# Interface mutations in a nanobody against a methyltransferase DNA binding domain protein

The target is the methylated-DNA-[protein]-cysteine S-methyltransferase DNA binding domain-containing protein from Alphaproteobacteria.

Target sequence: MPAGSPFFARIKRDVLAIMASVPPGRLVTFRDIGAHLDVVPRHPAYILATLDPIEAGQVPWHRAVNEAGQLDRPKTDDTGASQRALLEAEGHLIAPDGRILDLAQRLVEVASLPHGIPVQRRPADAPKAPARKRKPAAR

Starting nanobody, numbered sequentially: EVQLVESGGGLVQPGRSLTLSCAASGFNFDDLSMGWYRQAPGKQRELVAAIVDEETLYADSVKGRFTISRDNAKNSIYLQMNSLRPEDTALYYCAAWAMDSIGIYWGQGTQVTVSS

This is the structural model for those sequences.
């Protein structure tokens, strides 16, 4: 079985449930989603970046942003609308360079949203990490 | 700006193997998740394989036949494609995702044709 397959399926389900709970005009960060699910922010970002068109039409993926509020790559919904266009339609103020000017007023904590997913683990009680990480290398 | 350059595509017979390569530049390679998409004529682009952090992911249609790998020293990823079938015929795109963004960087694509 490929490494990470059941792990990603579980995390993807939870990321999508969290995103479905984010109201229009509000934002969450990849870091906060990751902290809630005990994964690095790269995982929620990847999951949302790789949604197929049906999935992208069903969840408000555009409401997840990085800590800087910087929109720097095009991703479109099933009608071709960009993340920037979708956020502007919800009233966000975005500079020409893609920085969300009203980020602090728009952020909401993932734990405060009605998705029903408990915080996955306390940071102080993190289990011992495996001694070695596998590397994806060509030989 | 990230640049992705694919190579290694071509015409091969069914049952044979092919290795695709993708070199990345213009970004810190360690910050990228990377993978491969493919698009057959008249179909939507689909994810084939990805490396996210140290985890590998595969489409069900390629599991056990394709292997994705990463060489940080060469800023490259590879797709080893074994037991190729005519339905694997497609334009294969390298894709990259930065650590904290939902945007995708795309390569130009490399054609793989599996035919007798």
């Amino acid at each position: 079985m490929p490494a990470g397959s059941p792990f990603f399926a579980r995390i993807k389900r939870d990321v999508l449930a969290i995103m479905a709970s984010v109201p229009p005009g509000r934002l969450v960060t990849f870091r906060d989603i990751g902290a809630h699910l005990d994964v690095v922010p790269r995982h929620p970002a990847y999951i949302l970046a790789t949604l197929d068109p049906i999935e992208a039409g069903q969840v408000p993926w555009h409401r997840a942003v990085n800590e800087a509020g910087q929109l720097d790559r095009p991703k479109t919904d099933d009608t071709g609308a960009s993340q920037r266009a979708l956020l502007e339609a919800e009233g966000h103020l975005i500079a020409p360079d893609g920085r969300i000017l009203d980020l602090a007023q728009r952020l909401v904590e993932v734990a405060s949203l009605p998705h029903g997913i408990p915080v996955q683990r306390r940071p102080a009680d993190a289990p011992k990490a495996p001694a070695r990480k596998r590397k994806p290398a060509a030989r | 700006e990230v640049q992705l350059v694919e190579s290694g595509g071509g015409l091969v017979q069914p049952g044979r193997s092919l290795t695709l390569s993708c070199a990345a530049s213009g970004f810190n390679f360690d910050d990228l998740s990377m993978g491969w998409y493919r698009q057959a004529p008249g179909k939507q682009r689909e994810l084939v394989a990805a490396i996210v952090d140290e985890e590998t992911l595969y489409a069900d249609s390629v599991k056990g036949r394709f292997t994705i790998s990463r060489d940080n020293a060469k800023n490259s990823i590879y797709l080893q494609m074994n037991s190729l079938r005519p339905e694997d015929t497609a334009l294969y795109y390298c894709a990259a995702w930065a650590m904290d963004s939902i945007g995708i960087y795309w390569g130009q694509g490399t054609q793989v044709t599996v035919s007798s």

All structures and effects described here are computed predictions, and none has been confirmed by experiment.

## 1. D30E, I102A and I104Y

In the starting binder, which serves as the first template, the backbone of D30 in CDR1 hydrogen-bonds to target R42. In CDR3, I102 nestles among target F30, L48, A49, W61, K75 and Q83, and I104 touches target A49. With D30E, I102A and I104Y, what follows for predicted binding is severe impairment. The mutant cannot be placed reliably on the target. Alanine probably underfills the largely hydrophobic pocket around position 102, although the three effects cannot be separated.

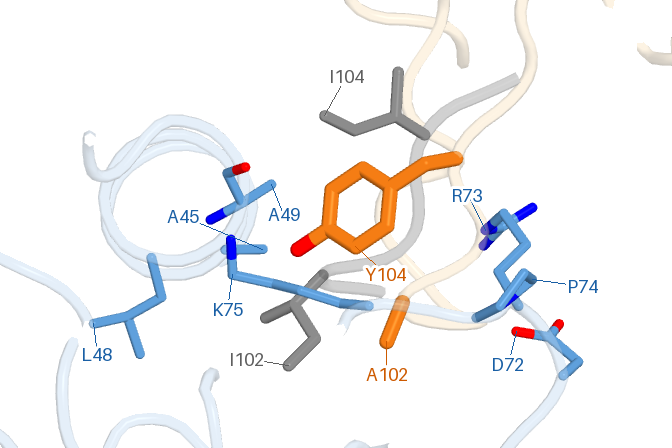
I102A and I104Y are overlaid on the template's pose near target L48, A49 and K75, with old side chains gray, new ones orange and target residues blue. The close-ups each come from a single predicted structure, whose polar contacts are dashed; the text goes by what most predictions agree on, which may be fewer bonds.

## 2. S101V

S101V replaces a CDR3 serine that hydrogen-bonds to target D72 and R73. The mutant's predicted binding falls far below the template's, and its pose is uncertain. Valine has no hydroxyl and adds a branched hydrocarbon, which likely suits this charged target loop poorly.

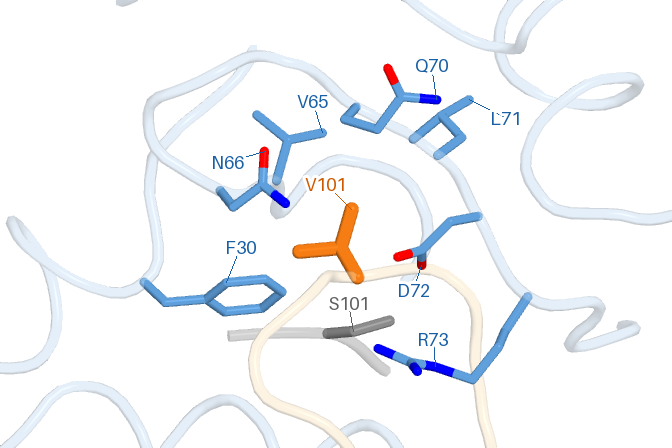
S101V is overlaid on the template's pose beside target N66, D72 and R73.

## 3. D30N and D31S

D30N and D31S alter two CDR1 residues next to target R42, the first bonded to it through the backbone and the second only grazing it. The pair seems to hurt predicted binding badly, and no dependable pose emerges. Removing two negative charges near an arginine may weaken attraction, but neither mutation can be blamed individually.

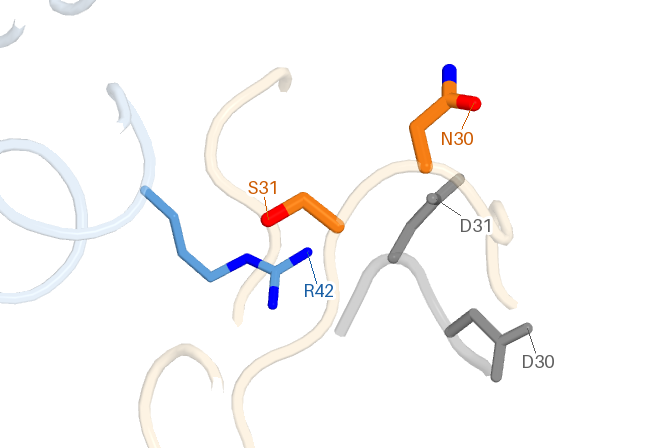
D30N and D31S are overlaid on the template's pose beside target R42.

## 4. D100L, S101N and G103E

In CDR3, D100 rests against target N66 and bonds to it through the backbone, S101 bonds to target D72 and R73, and G103 brushes target R73 and P74. If D100L, S101N and G103E are introduced, the computed verdict is strong impairment. The complex is left poorly defined, perhaps because the loop tip cannot accommodate this combination of added bulk and altered polarity.

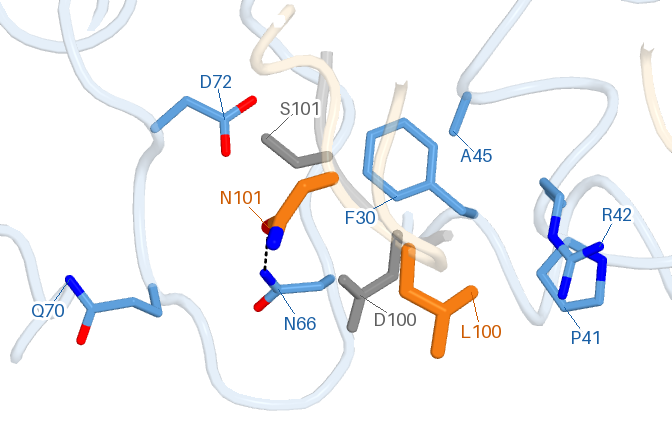
D100L and S101N are shown with target R42, N66 and D72.

## 5. D30G and G103P

The binder is changed by D30G, at the backbone bond to target R42, and G103P, at the light contact with target R73 and P74. A large loss of predicted binding follows, with no trustworthy placement. Proline may forbid a turn that glycine permits in CDR3, while the new glycine could loosen CDR1.

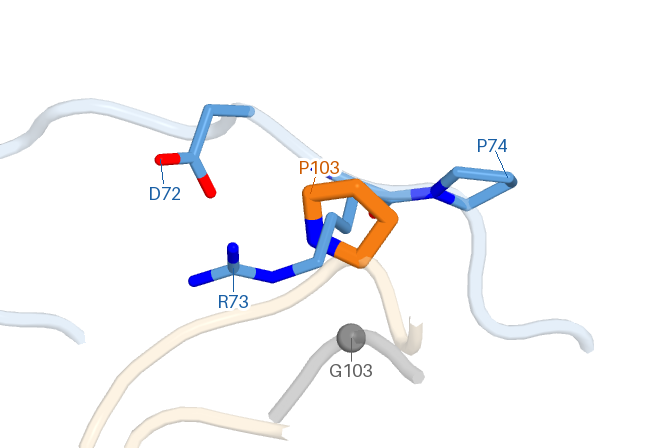
G103P is overlaid on the template's pose near target D72, R73 and P74.

## 6. A50K, W97R and A98D

A50K alters a CDR2 residue lying against target Y46. In CDR3, W97R replaces a ring spanning target Y46, A49 and T50, and A98D alters a marginal contact with target R73. This mutant greatly underperforms the template in modelled binding and finds no settled pose. Plausibly, the uncharged helical surface around target Y46 disfavors two long, positively charged side chains.

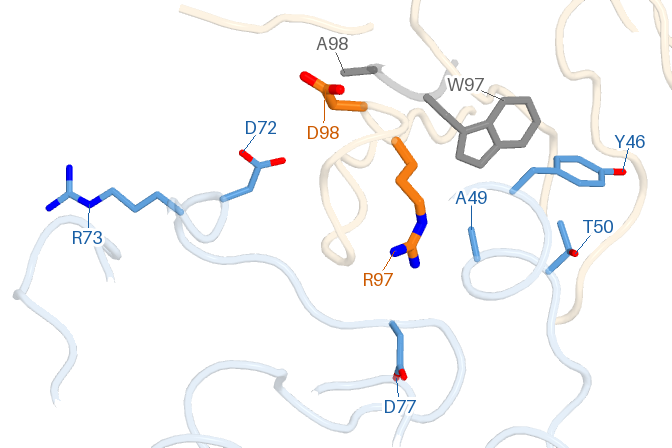
W97R and A98D are shown with target Y46, A49, T50 and R73.

## 7. Y58F and I102T

Y58F changes a CDR2 residue that skims target P2, and I102T changes the occupant of the pocket lined by target F30, L48 and W61. Together they seem to hurt predicted binding, and the pose is unreliable. Threonine is smaller and more polar than isoleucine, so poorer pocket filling would fit both this mutant and the one containing I102A.

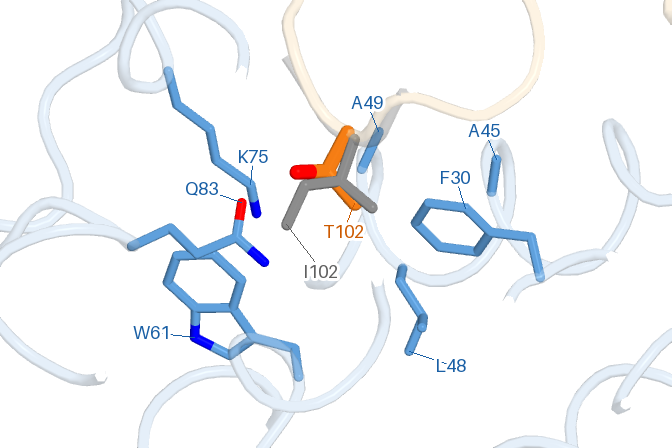
I102T is shown among target F30, L48, A49 and W61.

## 8. A50V and E55L

In CDR2, A50 contacts target Y46 and E55 contacts target F8. If A50V and E55L are introduced, binding is expected to be much poorer. No clear binding mode remains to explain why, although valine might crowd the tyrosine. Extra hydrophobicity beside aromatic residues is evidently no guarantee of a gain.

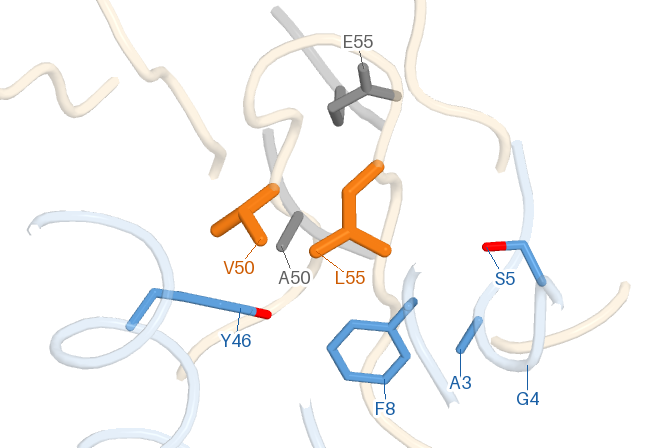
E55L and A50V are shown with target S5, F8 and Y46.

## 9. Y105T

The binder is changed by Y105T, removing a CDR3 tyrosine that lies against target R73 and hydrogen-bonds to it. What follows for predicted binding is essentially no net effect, and the template is kept. T105 makes no persistent contact, and the E55 contact with target F8 and the D100 bond to target N66 also disappear. The tyrosine thus appears dispensable in this template.

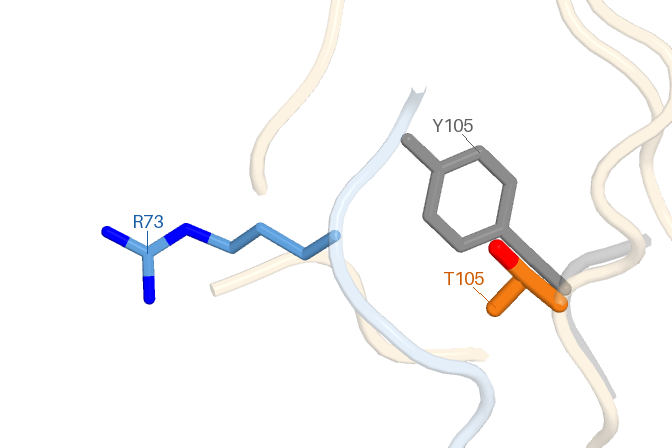
Y105T is shown beside target R73.

## 10. A50M, E54D and Y105D

A50M and Y105D alter the contacts with target Y46 and R73, respectively, while E54D alters a CDR2 residue with no stable partner. The mutant's predicted binding trails the template's by a wide margin, and its position is unresolved. Since Y105T is tolerated, crowding at position 50 or the new charge at 105 is a likelier cause than loss of the ring.

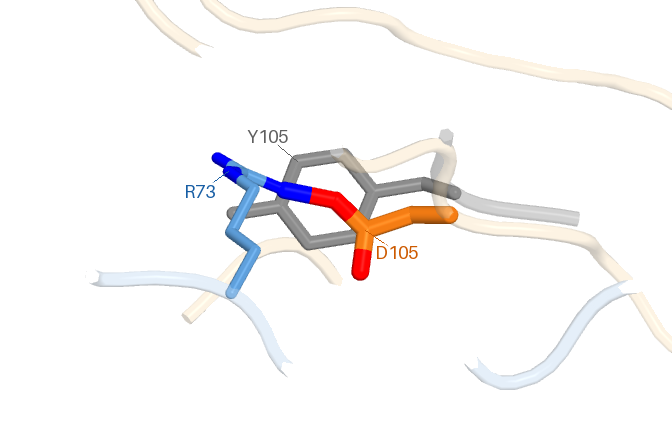
Y105D is shown beside target R73.

## 11. D30A, V52T and Y105H

D30A and Y105H change the residues bonded to target R42 and R73, and V52T changes a CDR2 valine set against target F8 and Y46. The combination seems to hurt predicted binding severely, leaving no credible pose. Threonine may put an unwelcome hydroxyl against the aromatic rings, though its effect is not isolated.

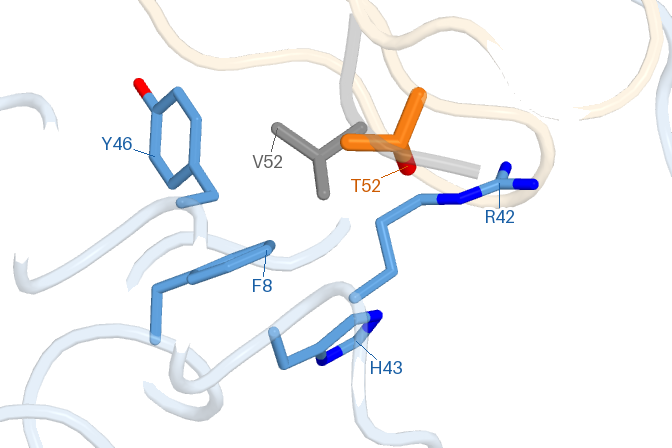
V52T is overlaid on the template's pose among target F8, R42, H43 and Y46.

## 12. D30M and A98R

Binder D30 makes its backbone bond to target R42, while A98 only just reaches target R73. If D30M and A98R are introduced, the predicted verdict is improvement, and this mutant becomes the template. M30 keeps the backbone bond, which therefore does not require aspartate, and R98 forms a salt bridge with target D72. Binder Y105 moves its hydrogen bond from target R73 to D72, and S101 settles against that same aspartate. Binder E55 gains a contact with target F7, while I102 loses target K75. The new charge pair is the likeliest source of the gain, but M30 may contribute.

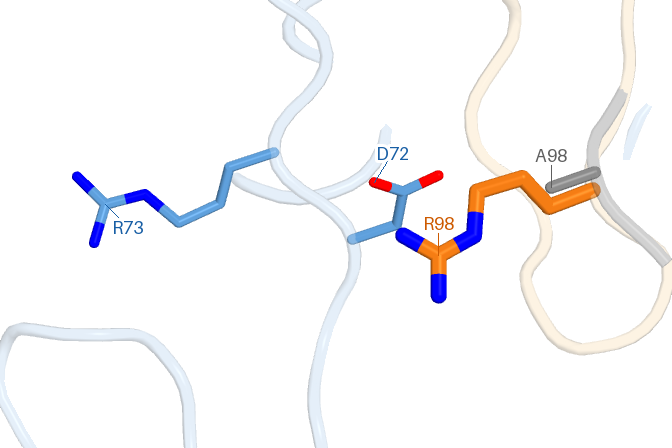
A98R is shown with target D72 and R73.

## 13. D100Y

The binder is changed by D100Y, at the residue that touches target N66 and bonds to it through the backbone. Severe impairment of predicted binding follows, and the pose becomes doubtful. The ring may be too large for the site, or the lost carboxylate may have supported the loop's shape or complemented nearby target R42.

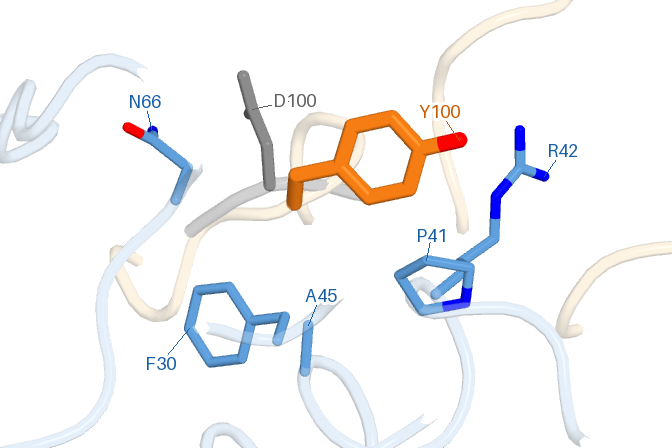
D100Y is shown with target F30, P41, R42, A45 and N66.

## 14. L57D

L57D replaces a CDR2 leucine that leans on target F8 and Y46. The mutant far outperforms the template in predicted binding and takes its place. D57 keeps both aromatic contacts and adds hydrogen bonds to target Y46 and the backbone of target S5. The backbone of binder V52 also gains a bond to target H43. The gain probably arises because aspartate, similar in shape to leucine, can satisfy polar groups at the edge of the aromatic patch.

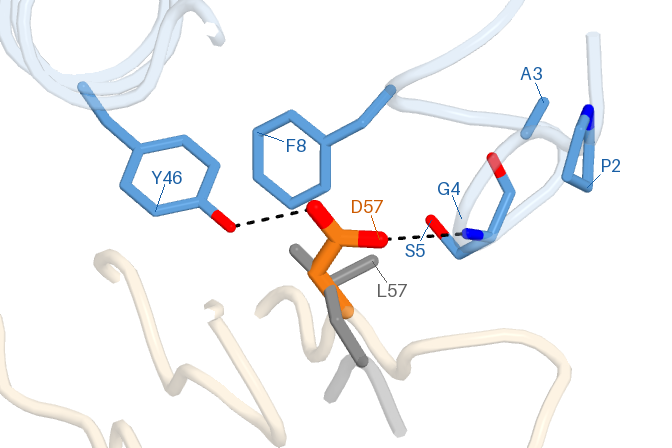
L57D is shown with target G4, S5, F8 and Y46.

## 15. M30F, M99A and I104T

M30F and I104T alter residues whose backbones now bond to target R42 and D77, respectively, and M99A shortens a CDR3 side chain lying along target R42. The set seems to help predicted binding and is carried into the template. Binder F30 keeps the backbone bond, A99 still touches target R42, and T104 makes only glancing contacts. Framework K63 gains a hydrogen bond to the backbone of target G4. These contacts do not clearly explain the gain, and no single mutation can be credited.

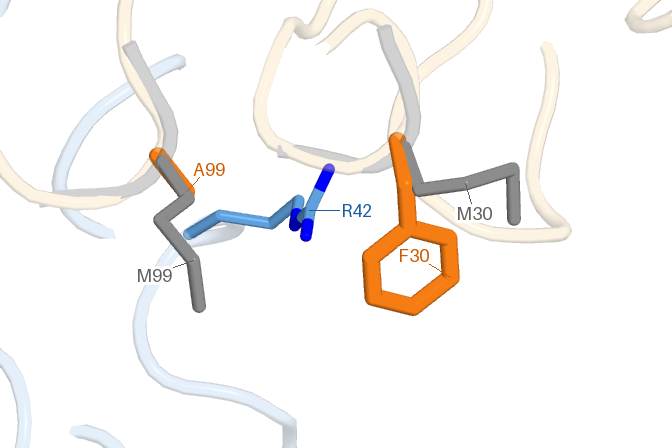
M99A and M30F are shown beside target R42.

## 16. S33E, V52Q and Y105W

Binder S33 in CDR1 grazes target R42, V52 sits among target F8, R42, H43 and Y46, and Y105 bonds to target D72 and touches P74 in the same loop. If S33E, V52Q and Y105W are introduced, the computed verdict is strong impairment. Q52 retains only target R42, E33 makes faint contacts, and W105 lies on the loop without the hydrogen bond. The binder shifts, bringing D57 to target P2 and A3 and breaking the bond from binder F30 to target R42. Glutamine's poor fit in the valine's niche is a plausible cause, though it is not tested alone.

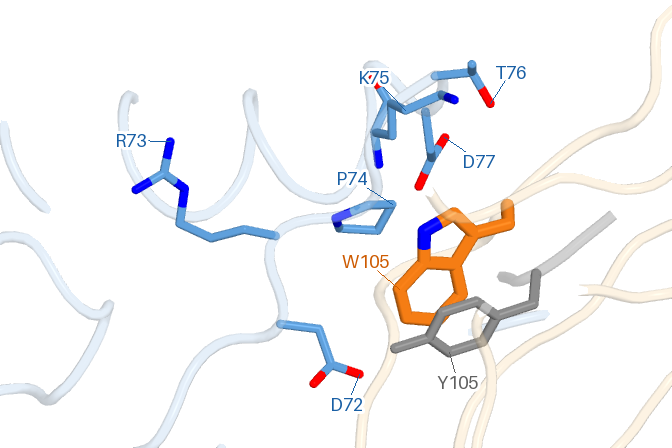
Y105W is shown with target D72, R73 and P74.

## 17. D57L, Y58S and D100A

D57L removes the aspartate bonded to target S5 and Y46, Y58S alters a slight contact with target G4 and S5, and D100A trims the partner of target N66. The mutant greatly underperforms the template in predicted binding and has no well-defined pose. Reversing L57D probably accounts for some of the loss, and the other mutations may add to it.

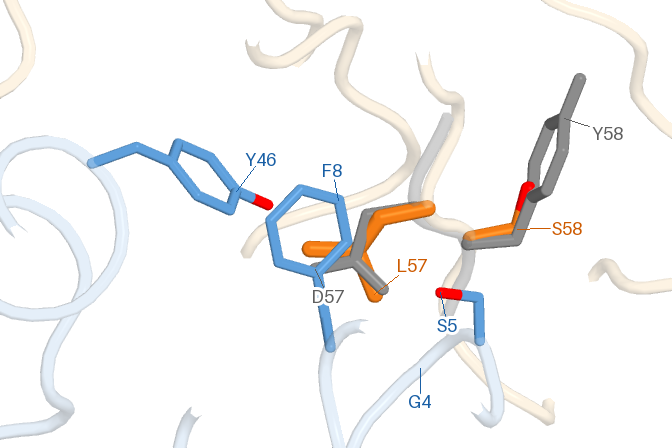
D57L and Y58S are overlaid on the template's pose near target G4, S5, F8 and Y46.

## The resulting design and the target's preferences

The best design is mutant 15, which differs from the start by D30F, L57D, A98R, M99A and I104T. Its interface is modelled with confidence, and its predicted binding is far better than that of the starting nanobody.

Final sequence: EVQLVESGGGLVQPGRSLTLSCAASGFNFFDLSMGWYRQAPGKQRELVAAIVDEETDYADSVKGRFTISRDNAKNSIYLQMNSLRPEDTALYYCAAWRADSIGTYWGQGTQVTVSS

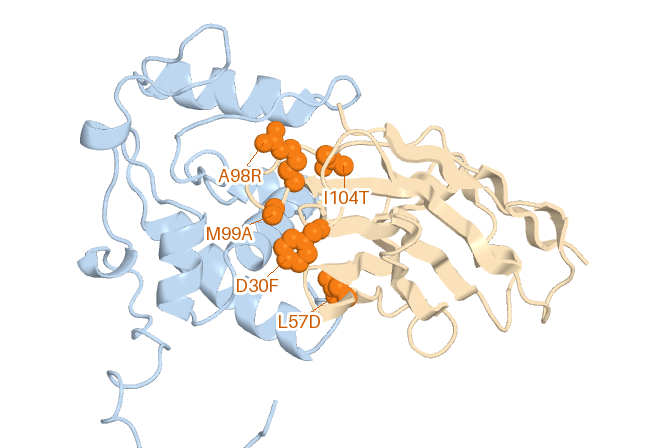
The whole final complex is shown with the target pale blue, the binder pale orange and the side chains that differ from the start as orange spheres.

The predictions favor a binder whose CDR2 covers target F8 and Y46 with compact side chains: alanine at 50, valine at 52 and aspartate at 57. The hydrogen-bonding aspartate has the firmest support, as it is the only gain traced to a single mutation.

In CDR3, they favor W97 across target Y46, A49 and T50, and a hydrophobic I102 in the pocket formed by target F30, L48, A49 and W61, although both are tested only in combinations. Binder D100 meets target N66, while R98, S101 and Y105 surround target D72 with a positive charge and hydroxyl groups. Binder position 30 bonds through its backbone and can carry methionine or phenylalanine, and positions 99 and 104 accept smaller residues.

The clearest things to avoid are valine at 101, tyrosine at 100 and leucine in place of aspartate at 57. With less certainty, the predictions also disfavor larger residues at 50, polar ones at 52, arginine at 97, smaller ones at 102 and replacement of G103.